Recognition of a DUF1573 domain by an antibody Fv

The target was a DUF1573 domain-containing protein from a Candidatus Rokubacteria bacterium: MSVMLIGLAMLAPASARGLAQTALARAEAQQAPGVRVEVRELKRTSGDTLTLRAVVVNDSDQKFKVAEGTSLSVPRIYLLDTANRRKYTVVRDEKAKCICSPSPMVKAKSRAEIWAKFGAPPEGVQKLTVVIPQFAPLENVPIRQ

The starting antibody Fv was: VH: QVQLVQSGAEVKKPGSSVKVSCKASGGSLRIYRLSWVRQAPGQGLEWMGWIFSADDYTNYAQKFQGRVIITADESSNTAYMELNSLKSEDTAVYYCAKTEPERVGTLYQGSENPLDIWGQGTMVTVSS VL: DIVLTQTPLSLPVSLGDQASISCRSSQSLLDPNGLSELHWYLQKPGQSPKLLIYKISNRASGVPDRFSGSGSGTDFTLKISRVEAEDLGVYFCSQTQIDDRATFGAGTKLELK

Backbone model:
């Protein structure tokens, strides 16, 4: 998408410079109107892992808790390779601590980043469904380098 | 090496409840998905549900939803299965069993692995 | 839920016989990497079940090589090349492929004639 900022241009949603990173996928919260999640990155990382980064955007007038239950982090995100019927869960260390971000309480009209690591799928797998509890599934999310 | 040791046999009346314990040794139960499976006399194996205590997450077989409560006490490294509103057809041996997590380098993830270690079983007899 | 149908339900043998036990799944358990979450357990009289074969064909620790598993899709087989007395008991197939829920076949009792 090209933006002609010089003299003429607001033809794509654009501006001065730095465009916000385009989401790879987005989903609405199932029980919280005005709350959505946007996947920003699903990337193969060292040690045969895959890293998900996402932003929870709260455009509502109420605060929103990202993690379910008593969790201080986001351990119940999972990935599905529906074509190959394989599920990937957040990896953990020897003490069962997830390799994942803290669980934010997202204030009204605010946003917060979350991230988690998974075991990487085989190299031929190019997309996955991302399931973040409380949100509709995010299908066909591409895996990047 | 993980071992699972269950509480002793129980005799119960119809309409009552039973709570069977499963104590893990040789490793923290936080890192294992722990299932309960029962076997009525002369019958096959019937999965009841599992718990993953690190997430406070349970999954129950539909047949037992509403009657079974699976919990864990991490300080004592012990899981529990409580079955309410007992009937004579609940007479069975009740087993706990764990799933080994999948390794990813020095890390691990939850798994579709088999139930590799089983407790010794707890006979629960429901009779009037 | 996935239904696993075992045949036969009873398998009388003499020691030294070859034995073959079938497990059929109501739905395909295909794994694109050649692995399915189909497992076999042996329960000896008075004992807990013990894992025998996992993911179709992998022997659990300490399981003799006279046990082998095979199959794909909906049809799976456990084979014992020469039955020994310690092999007597009930064999169960099990799957954990769908929704992290386990199901079990009804069992096959391997017993002496």
């Amino acid at each position: 998408m090209s933006v002609m900022l010089i003299g003429l241009a607001m033809l794509a949603p654009a501006s001065a410079r730095g465009l916000a990173q385009t989401a790879l996928a987005r989903a609405e919260a199932q029980q919280a109107p005005g709350v959505r999640v946007e996947v920003r990155e699903l990337k193969r990382t060292s040690g045969d892992t895959l890293t998900l980064r996402a932003v929870v955007v709260n455009d509502s007038d109420q605060k929103f808790k990202v993690a379910e239950g008593t969790s201080l982090s986001v351990p119940r995100i999972y990935l599905l390779d529906t074509a190959n019927r394989r599920k990937y869960t957040v990896v953990r260390d020897e003490k069962a601590k997830c390799i994942c971000s803290p669980s934010p309480m997202v204030k009204a009209k605010s946003r917060a980043e979350i991230w988690a690591k998974f075991g990487a799928p085989p190299e031929g797998v190019q997309k996955l469904t991302v399931v973040i509890p409380q949100f509709a599934p995010l299908e066909n999310v591409p895996i990047r380098q | 090496q993980v071992q699972l040791v269950q509480s002793g046999a129980e005799v119960k009346k119809p309409g009552s409840s039973v709570k069977v314990s499963c104590k893990a040794s040789g490793g923290s139960l936080r890192i294992y998905r722990l299932s309960w499976v029962r076997q009525a006399p002369g019958q096959g194996l019937e999965w009841m549900g599992w718990i993953f205590s690190a997430d406070d997450y349970t999954n129950y077989a539909q047949k037992f939803q509403g009657r079974v409560i699976i919990t864990a006490d991490e300080s004592s490294n012990t899981a529990y299965m409580e079955l309410n509103s007992l009937k004579s057809e609940d007479t069975a041996v009740y087993y706990c069993a764990k799933t080994e997590p999948e390794r990813v380098g020095t890390l691990y993830q939850g798994s579709e692995n088999p139930l590799d270690i089983w407790g010794q079983g707890t006979m629960v007899t429901v009779s009037s | 839920d996935i239904v696993l149908t075992q045949t036969p339900l009873s398998l009388p043998v003499s020691l030294g016989d070859q034995a073959s036990i079938s497990c059929r799944s109501s739905q395909s358990l295909l794994d694109p990497n050649g692995l399915s979450e189909l497992h076999w357990y042996l329960q000896k009289p008075g004992q807990s079940p013990k894992l025998l074969i996992y993911k179709i064909s992998n022997r659990a620790s300490g399981v003799p090589d006279r046990f082998s598993g095979s199959g794909s899709g909906t049809d799976f087989t456990l084979k014992i090349s020469r039955v020994e007395a310690e092999d007597l008991g009930v064999y169960f197939c099990s799957q954990t492929q769908i929704d992290d829920r386990a199901t079990f076949g009804a069992g096959t009792k391997l017993e002496l004639k």

The site comprised strands and loops centred on R85 to I99, where basic side chains lay beside nonpolar V91 and I99 and acidic D93 and E94. Antibody residues carry the prefix H: (heavy) or L: (light), target residues have none, and numbering is sequential along each chain. All structures and binding effects here were computed, not measured. Each candidate was built on the baseline, the best design so far.

(1) H:F52I replaced a CDR-H2 phenylalanine that lay against R92. Predicted affinity declined from the baseline. No reliable binding mode emerged, but an aromatic face can stack on arginine, and isoleucine probably offered a poor substitute.

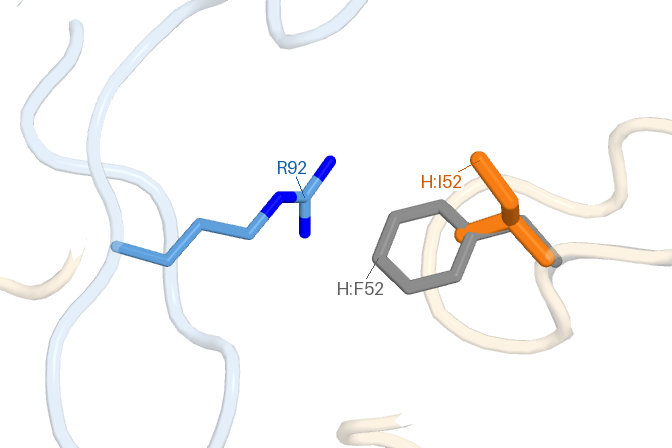
H:F52I beside R92, with the old side chain gray, the new one orange and target residues blue. Here and below, any dashes link polar atoms that lie close in one sampled model; the description keeps to bonds found in a majority of the models.

(2) H:V104T altered a CDR-H3 valine that touched V91 and G119. Under this mutation, computed affinity went down. The complex could not be modelled with confidence. Threonine resembles valine in shape, so the likely cost was a hydroxyl in a nonpolar contact.

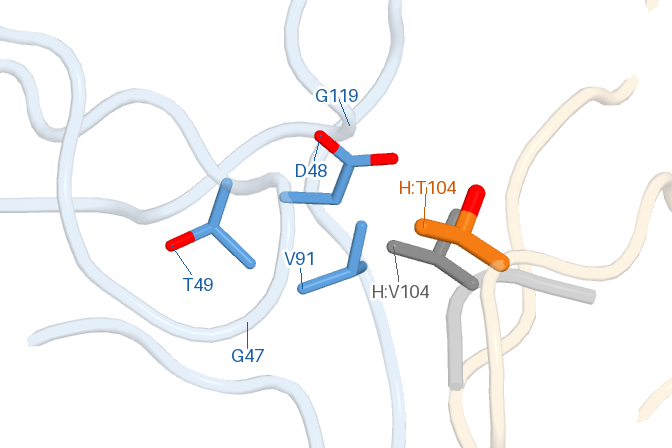
H:V104T with G47, D48, T49, V91 and G119.

(3) H:I31H/H:L107F/H:Y108H/L:P32H changed residues spread across the interface. H:I31 had touched A96, H:L107 the V91–D93 stretch and I99, and L:P32 N84. H:Y108 had rested on D93 and E94, its backbone hydrogen-bonded to that of R92. This variant was predicted to be a far weaker binder than the baseline. Its placement was uncertain, and no single mutation could be blamed.

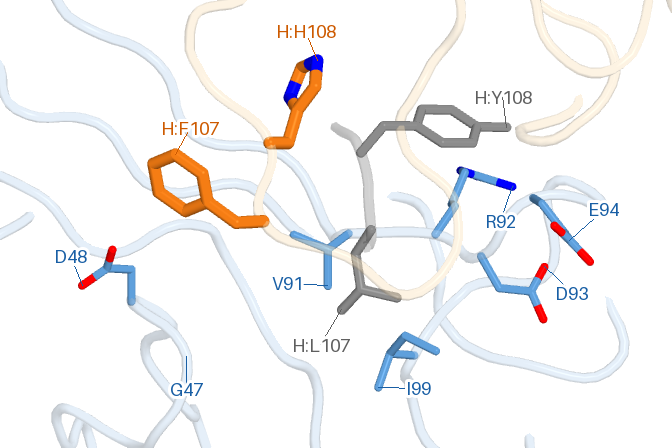
H:L107F and H:Y108H near V91, R92, D93, E94 and I99.

(4) H:F52N/H:A54Q/H:V104I/H:G110A again replaced the residues against R92 and V91. It also changed an alanine grazing R92 and A96, and a glycine whose backbone bonded to T89. The prediction was a decline in affinity from the baseline. No dependable pose resulted. Losing the H:F52 ring may have contributed, as in candidate 1.

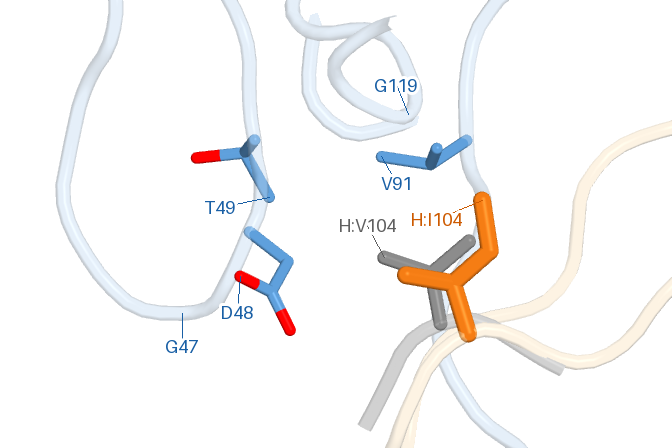
H:V104I with G47, D48, T49, V91 and G119.

(5) H:F52M/H:D55Y/H:V104T/H:Y108T revisited positions facing R92, V91 and D93, and replaced an aspartate that touched P75 and formed a salt bridge with R92. Under these mutations, modelled affinity fell sharply. The new contacts were unresolved. H:V104T had been unfavorable alone, and stripping R92 of its aromatic and acidic partners plausibly added to the loss.

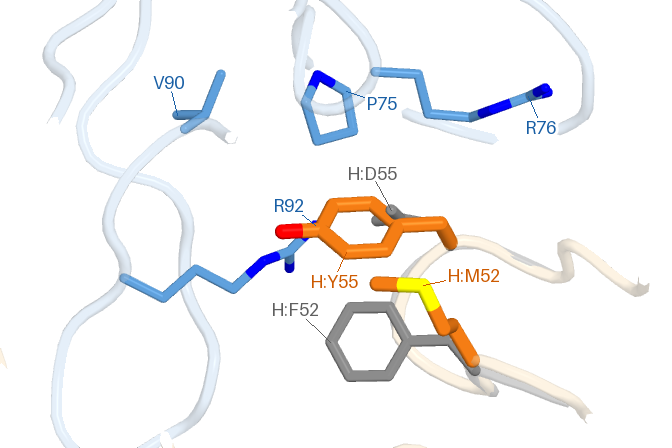
H:D55Y and H:F52M with P75, R76, V90 and R92.

(6) H:L107I exchanged the leucine lying on V91, R92, D93 and I99 for its isomer. The variant was predicted to bind more weakly than the baseline. It yielded no trustworthy pose. Since isoleucine is similarly nonpolar but branches nearer the backbone, shape probably mattered here.

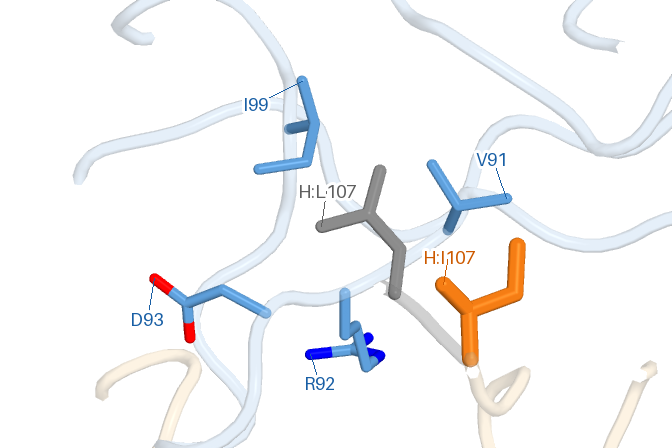
H:L107I with V91, R92, D93 and I99.

(7) H:Q109G removed a CDR-H3 side chain that hydrogen-bonded to the backbone of G119. Computed affinity showed a decline from the baseline. The binding geometry was left uncertain. Glycine could not supply that bond and may also have loosened the loop.

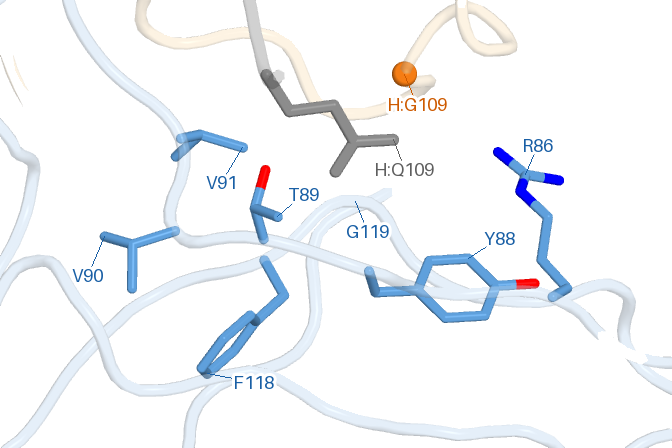
H:Q109G near R86, Y88, T89, V90, V91 and G119.

(8) L:L29A shortened a CDR-L1 leucine that only brushed R85. Under this mutation, predicted affinity rose greatly, and the candidate became the baseline. Alanine also made little contact, but L:P32 moved from N84 to T82, L:L35 met R85, and the L:I98 backbone bonded to K87. Removing bulk may have let the light chain settle more favorably.

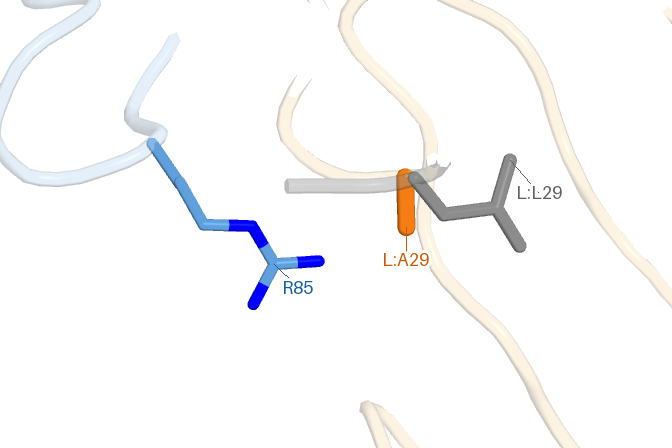
L:L29A beside R85.

(9) L:L30F enlarged the neighboring leucine, which rested against R85. The variant was predicted to bind about as well as the baseline and was not retained. Phenylalanine kept the same contact, suggesting that the ring added nothing useful.

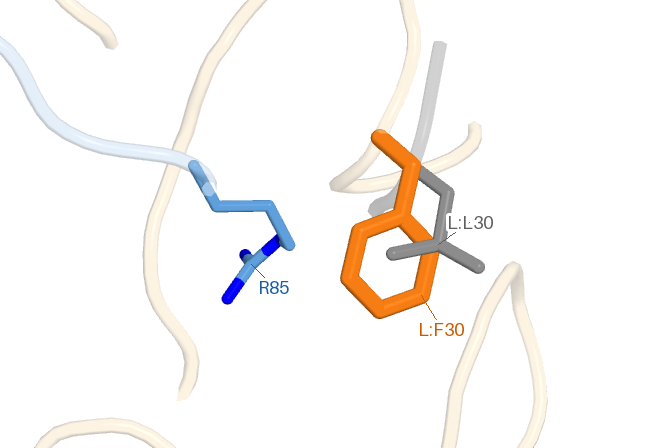
L:L30F beside R85.

(10) H:Y108F/H:S111G/L:P32G/L:L35K changed the tyrosine along R92–E94, a serine with no lasting contact, and the light-chain residues touching T82 and R85, respectively. Predicted affinity showed a steep decline from the baseline. No convincing complex formed in the model. New glycines may have relaxed the loops, and lysine may have repelled R85, but these effects were not separated.

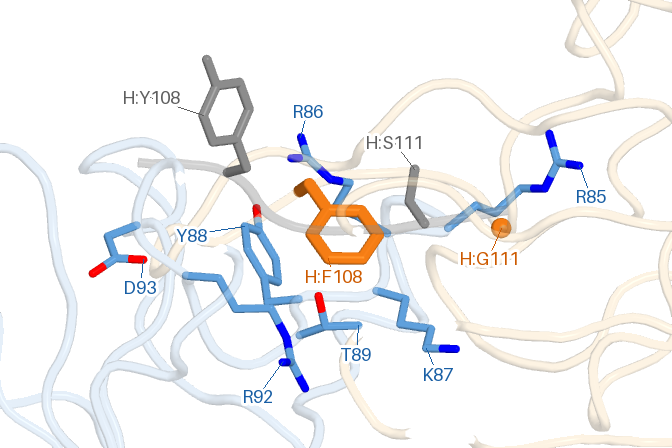
H:Y108F and H:S111G near R85–T89, R92 and D93.

(11) H:G110Q added a side chain to the glycine whose backbone bonded to T89. Under this mutation, computed affinity went up, giving a new baseline. Glutamine preserved the bond and also lay against T89, and that extra packing probably explained the gain.

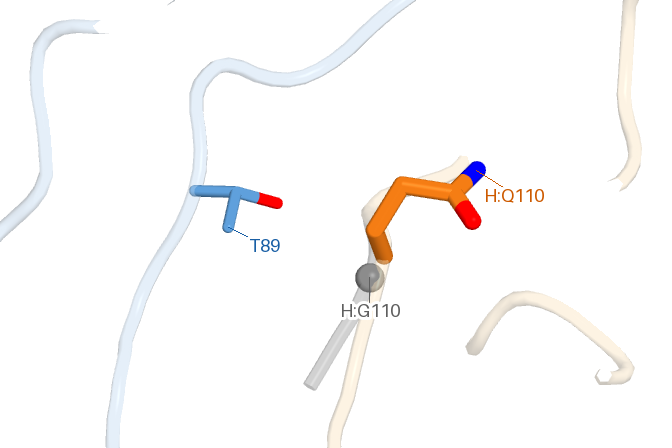
H:G110Q beside T89.

(12) H:Y108L replaced the tyrosine that covered D93 and E94 and paired with the R92 backbone. In predicted binding, the variant was essentially no different from the baseline, which stayed in place. The backbone bond survived, while the side-chain packing disappeared. H:V104 lost V91 and H:L107 lost D93 and I99, but H:Q109 gained Y88 and T89, perhaps in compensation.

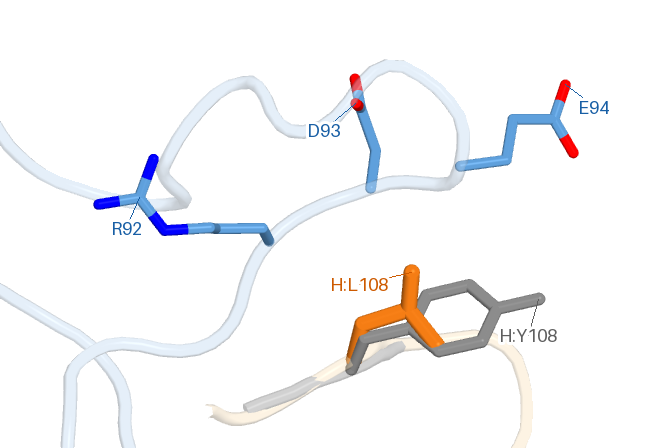
H:Y108L with R92, D93 and E94.

(13) H:D55N/H:Y57F/H:Q110Y/L:L30G changed the salt-bridge partner of R92 and the residues resting on R76, T89 and R85, respectively. Modelled affinity declined from the baseline. The antibody shifted: H:N55 bonded to the K95 backbone, H:F57 met T70 and S71, H:Y110 moved to R92, and L:G30 lost touch with the target. Giving up the salt bridge and the T89 bond may have outweighed these new contacts.

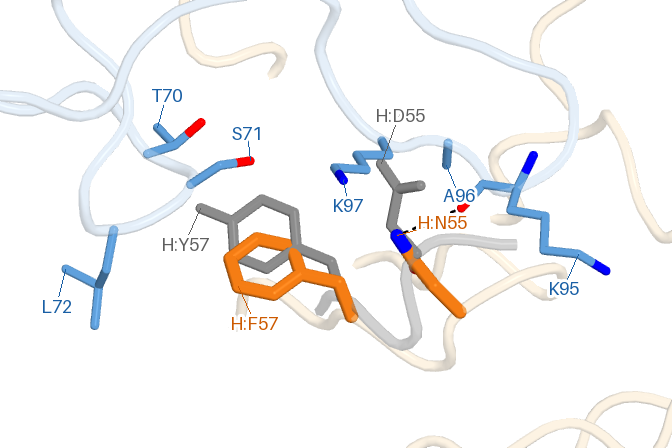
H:D55N and H:Y57F with T70, S71, L72, K95, A96 and K97.

(14) H:L29I/H:R33P/H:Y108L/L:L30E combined changes at two CDR-H1 positions lacking steady target contact with replacement of the tyrosine along R92–E94 and the leucine on R85. Under these mutations, predicted affinity went up, and all were carried forward. H:I29 and H:P33 stayed clear of the target, H:L108 kept the backbone bond, and L:E30 merely skimmed R85.

Elsewhere, H:I31 reached R92, H:Y32 bonded to the V90 backbone, and H:R103 formed a salt bridge with E94. H:V104 and H:Q109 left V91, and H:Q109 lost its G119 bond. Since H:Y108L alone had been neutral, the other mutations probably contributed, perhaps by reshaping CDR-H1 or making the antibody less positive near a basic site.

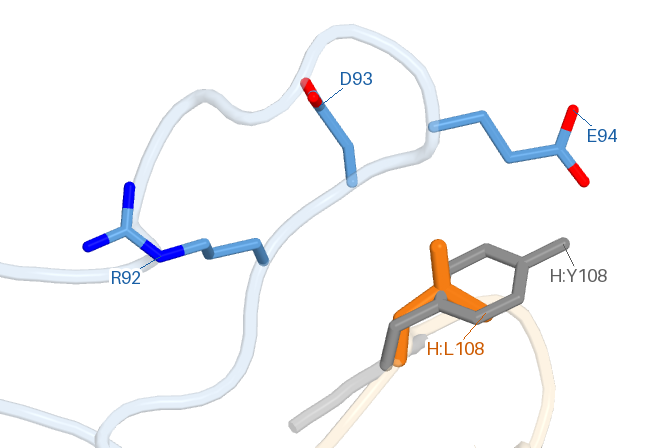
H:Y108L with R92, D93 and E94.

(15) H:D55Y/H:Y57E/H:L107Y/L:I98E replaced the aspartate paired with R92, a tyrosine engaging R76 and the E68 backbone, the leucine spanning V91 to I99, and an isoleucine on Y78 and K87. This variant was predicted to be a much weaker binder than the baseline. In a displaced pose, H:Y55 bonded to R92 and the A96 backbone, H:E57 bonded to S71, H:Y107 added T49, and L:E98 paired with R76. The R92 and E94 salt bridges and the V90 bond were lost, which may have mattered more, although the contacts did not single out a cause.

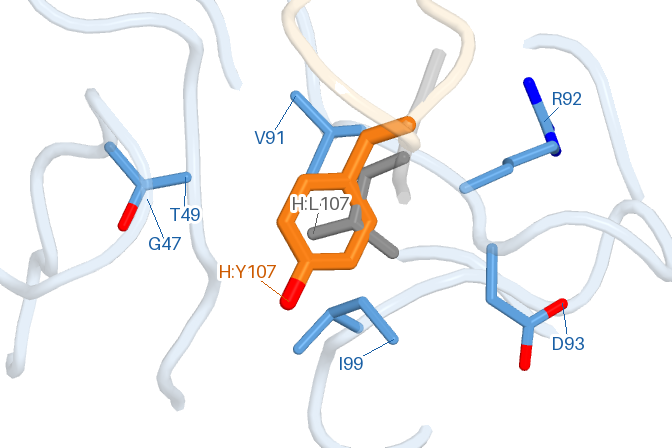
H:L107Y with G47, T49, V91, R92, D93 and I99.

Candidate 14 was the best design overall, carrying L:L29A, H:G110Q and H:L29I/H:R33P/H:Y108L/L:L30E. Its interface was modelled with confidence, and its predicted binding was far stronger than that of the starting Fv.

Its sequence was: VH: QVQLVQSGAEVKKPGSSVKVSCKASGGSIRIYPLSWVRQAPGQGLEWMGWIFSADDYTNYAQKFQGRVIITADESSNTAYMELNSLKSEDTAVYYCAKTEPERVGTLLQQSENPLDIWGQGTMVTVSS VL: DIVLTQTPLSLPVSLGDQASISCRSSQSAEDPNGLSELHWYLQKPGQSPKLLIYKISNRASGVPDRFSGSGSGTDFTLKISRVEAEDLGVYFCSQTQIDDRATFGAGTKLELK

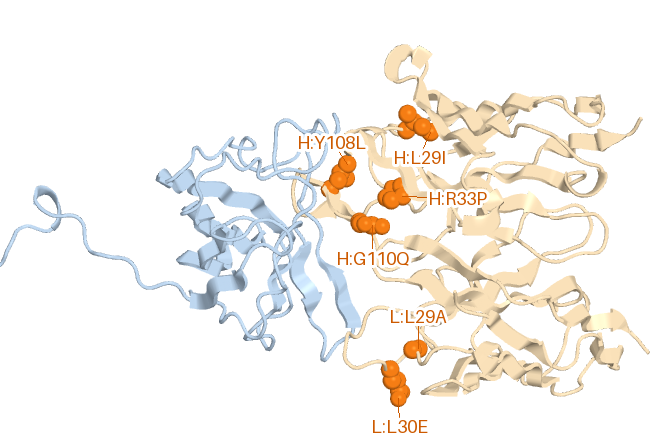
The final complex, with the target pale blue, the antibody pale orange and side chains that differ from the start as orange spheres.

The predictions favored a binder that surrounded R92 with an aromatic ring at H:52, an acid at H:55 and a backbone hydrogen bond from H:108, where leucine served as well as tyrosine. They favored leucine at H:107 over V91 and I99, valine at H:104 near G119, and glutamine rather than glycine at H:109 and H:110, the latter lying against T89. On the light chain, a small residue at L:29 was preferred beside R85, while L:30 was more tolerant. Complementary charges completed the modelled interface: L:E37 with R85, H:E102 and H:E112 with R86, L:D100 with K87, and H:R103 with E94. These pairs were not tested individually.

The predictions argued against losing the H:52 ring, adding a hydroxyl at H:104 or moving the branch at H:107. Replacing H:D55 also accompanied weaker predicted binding every time, though always alongside other mutations.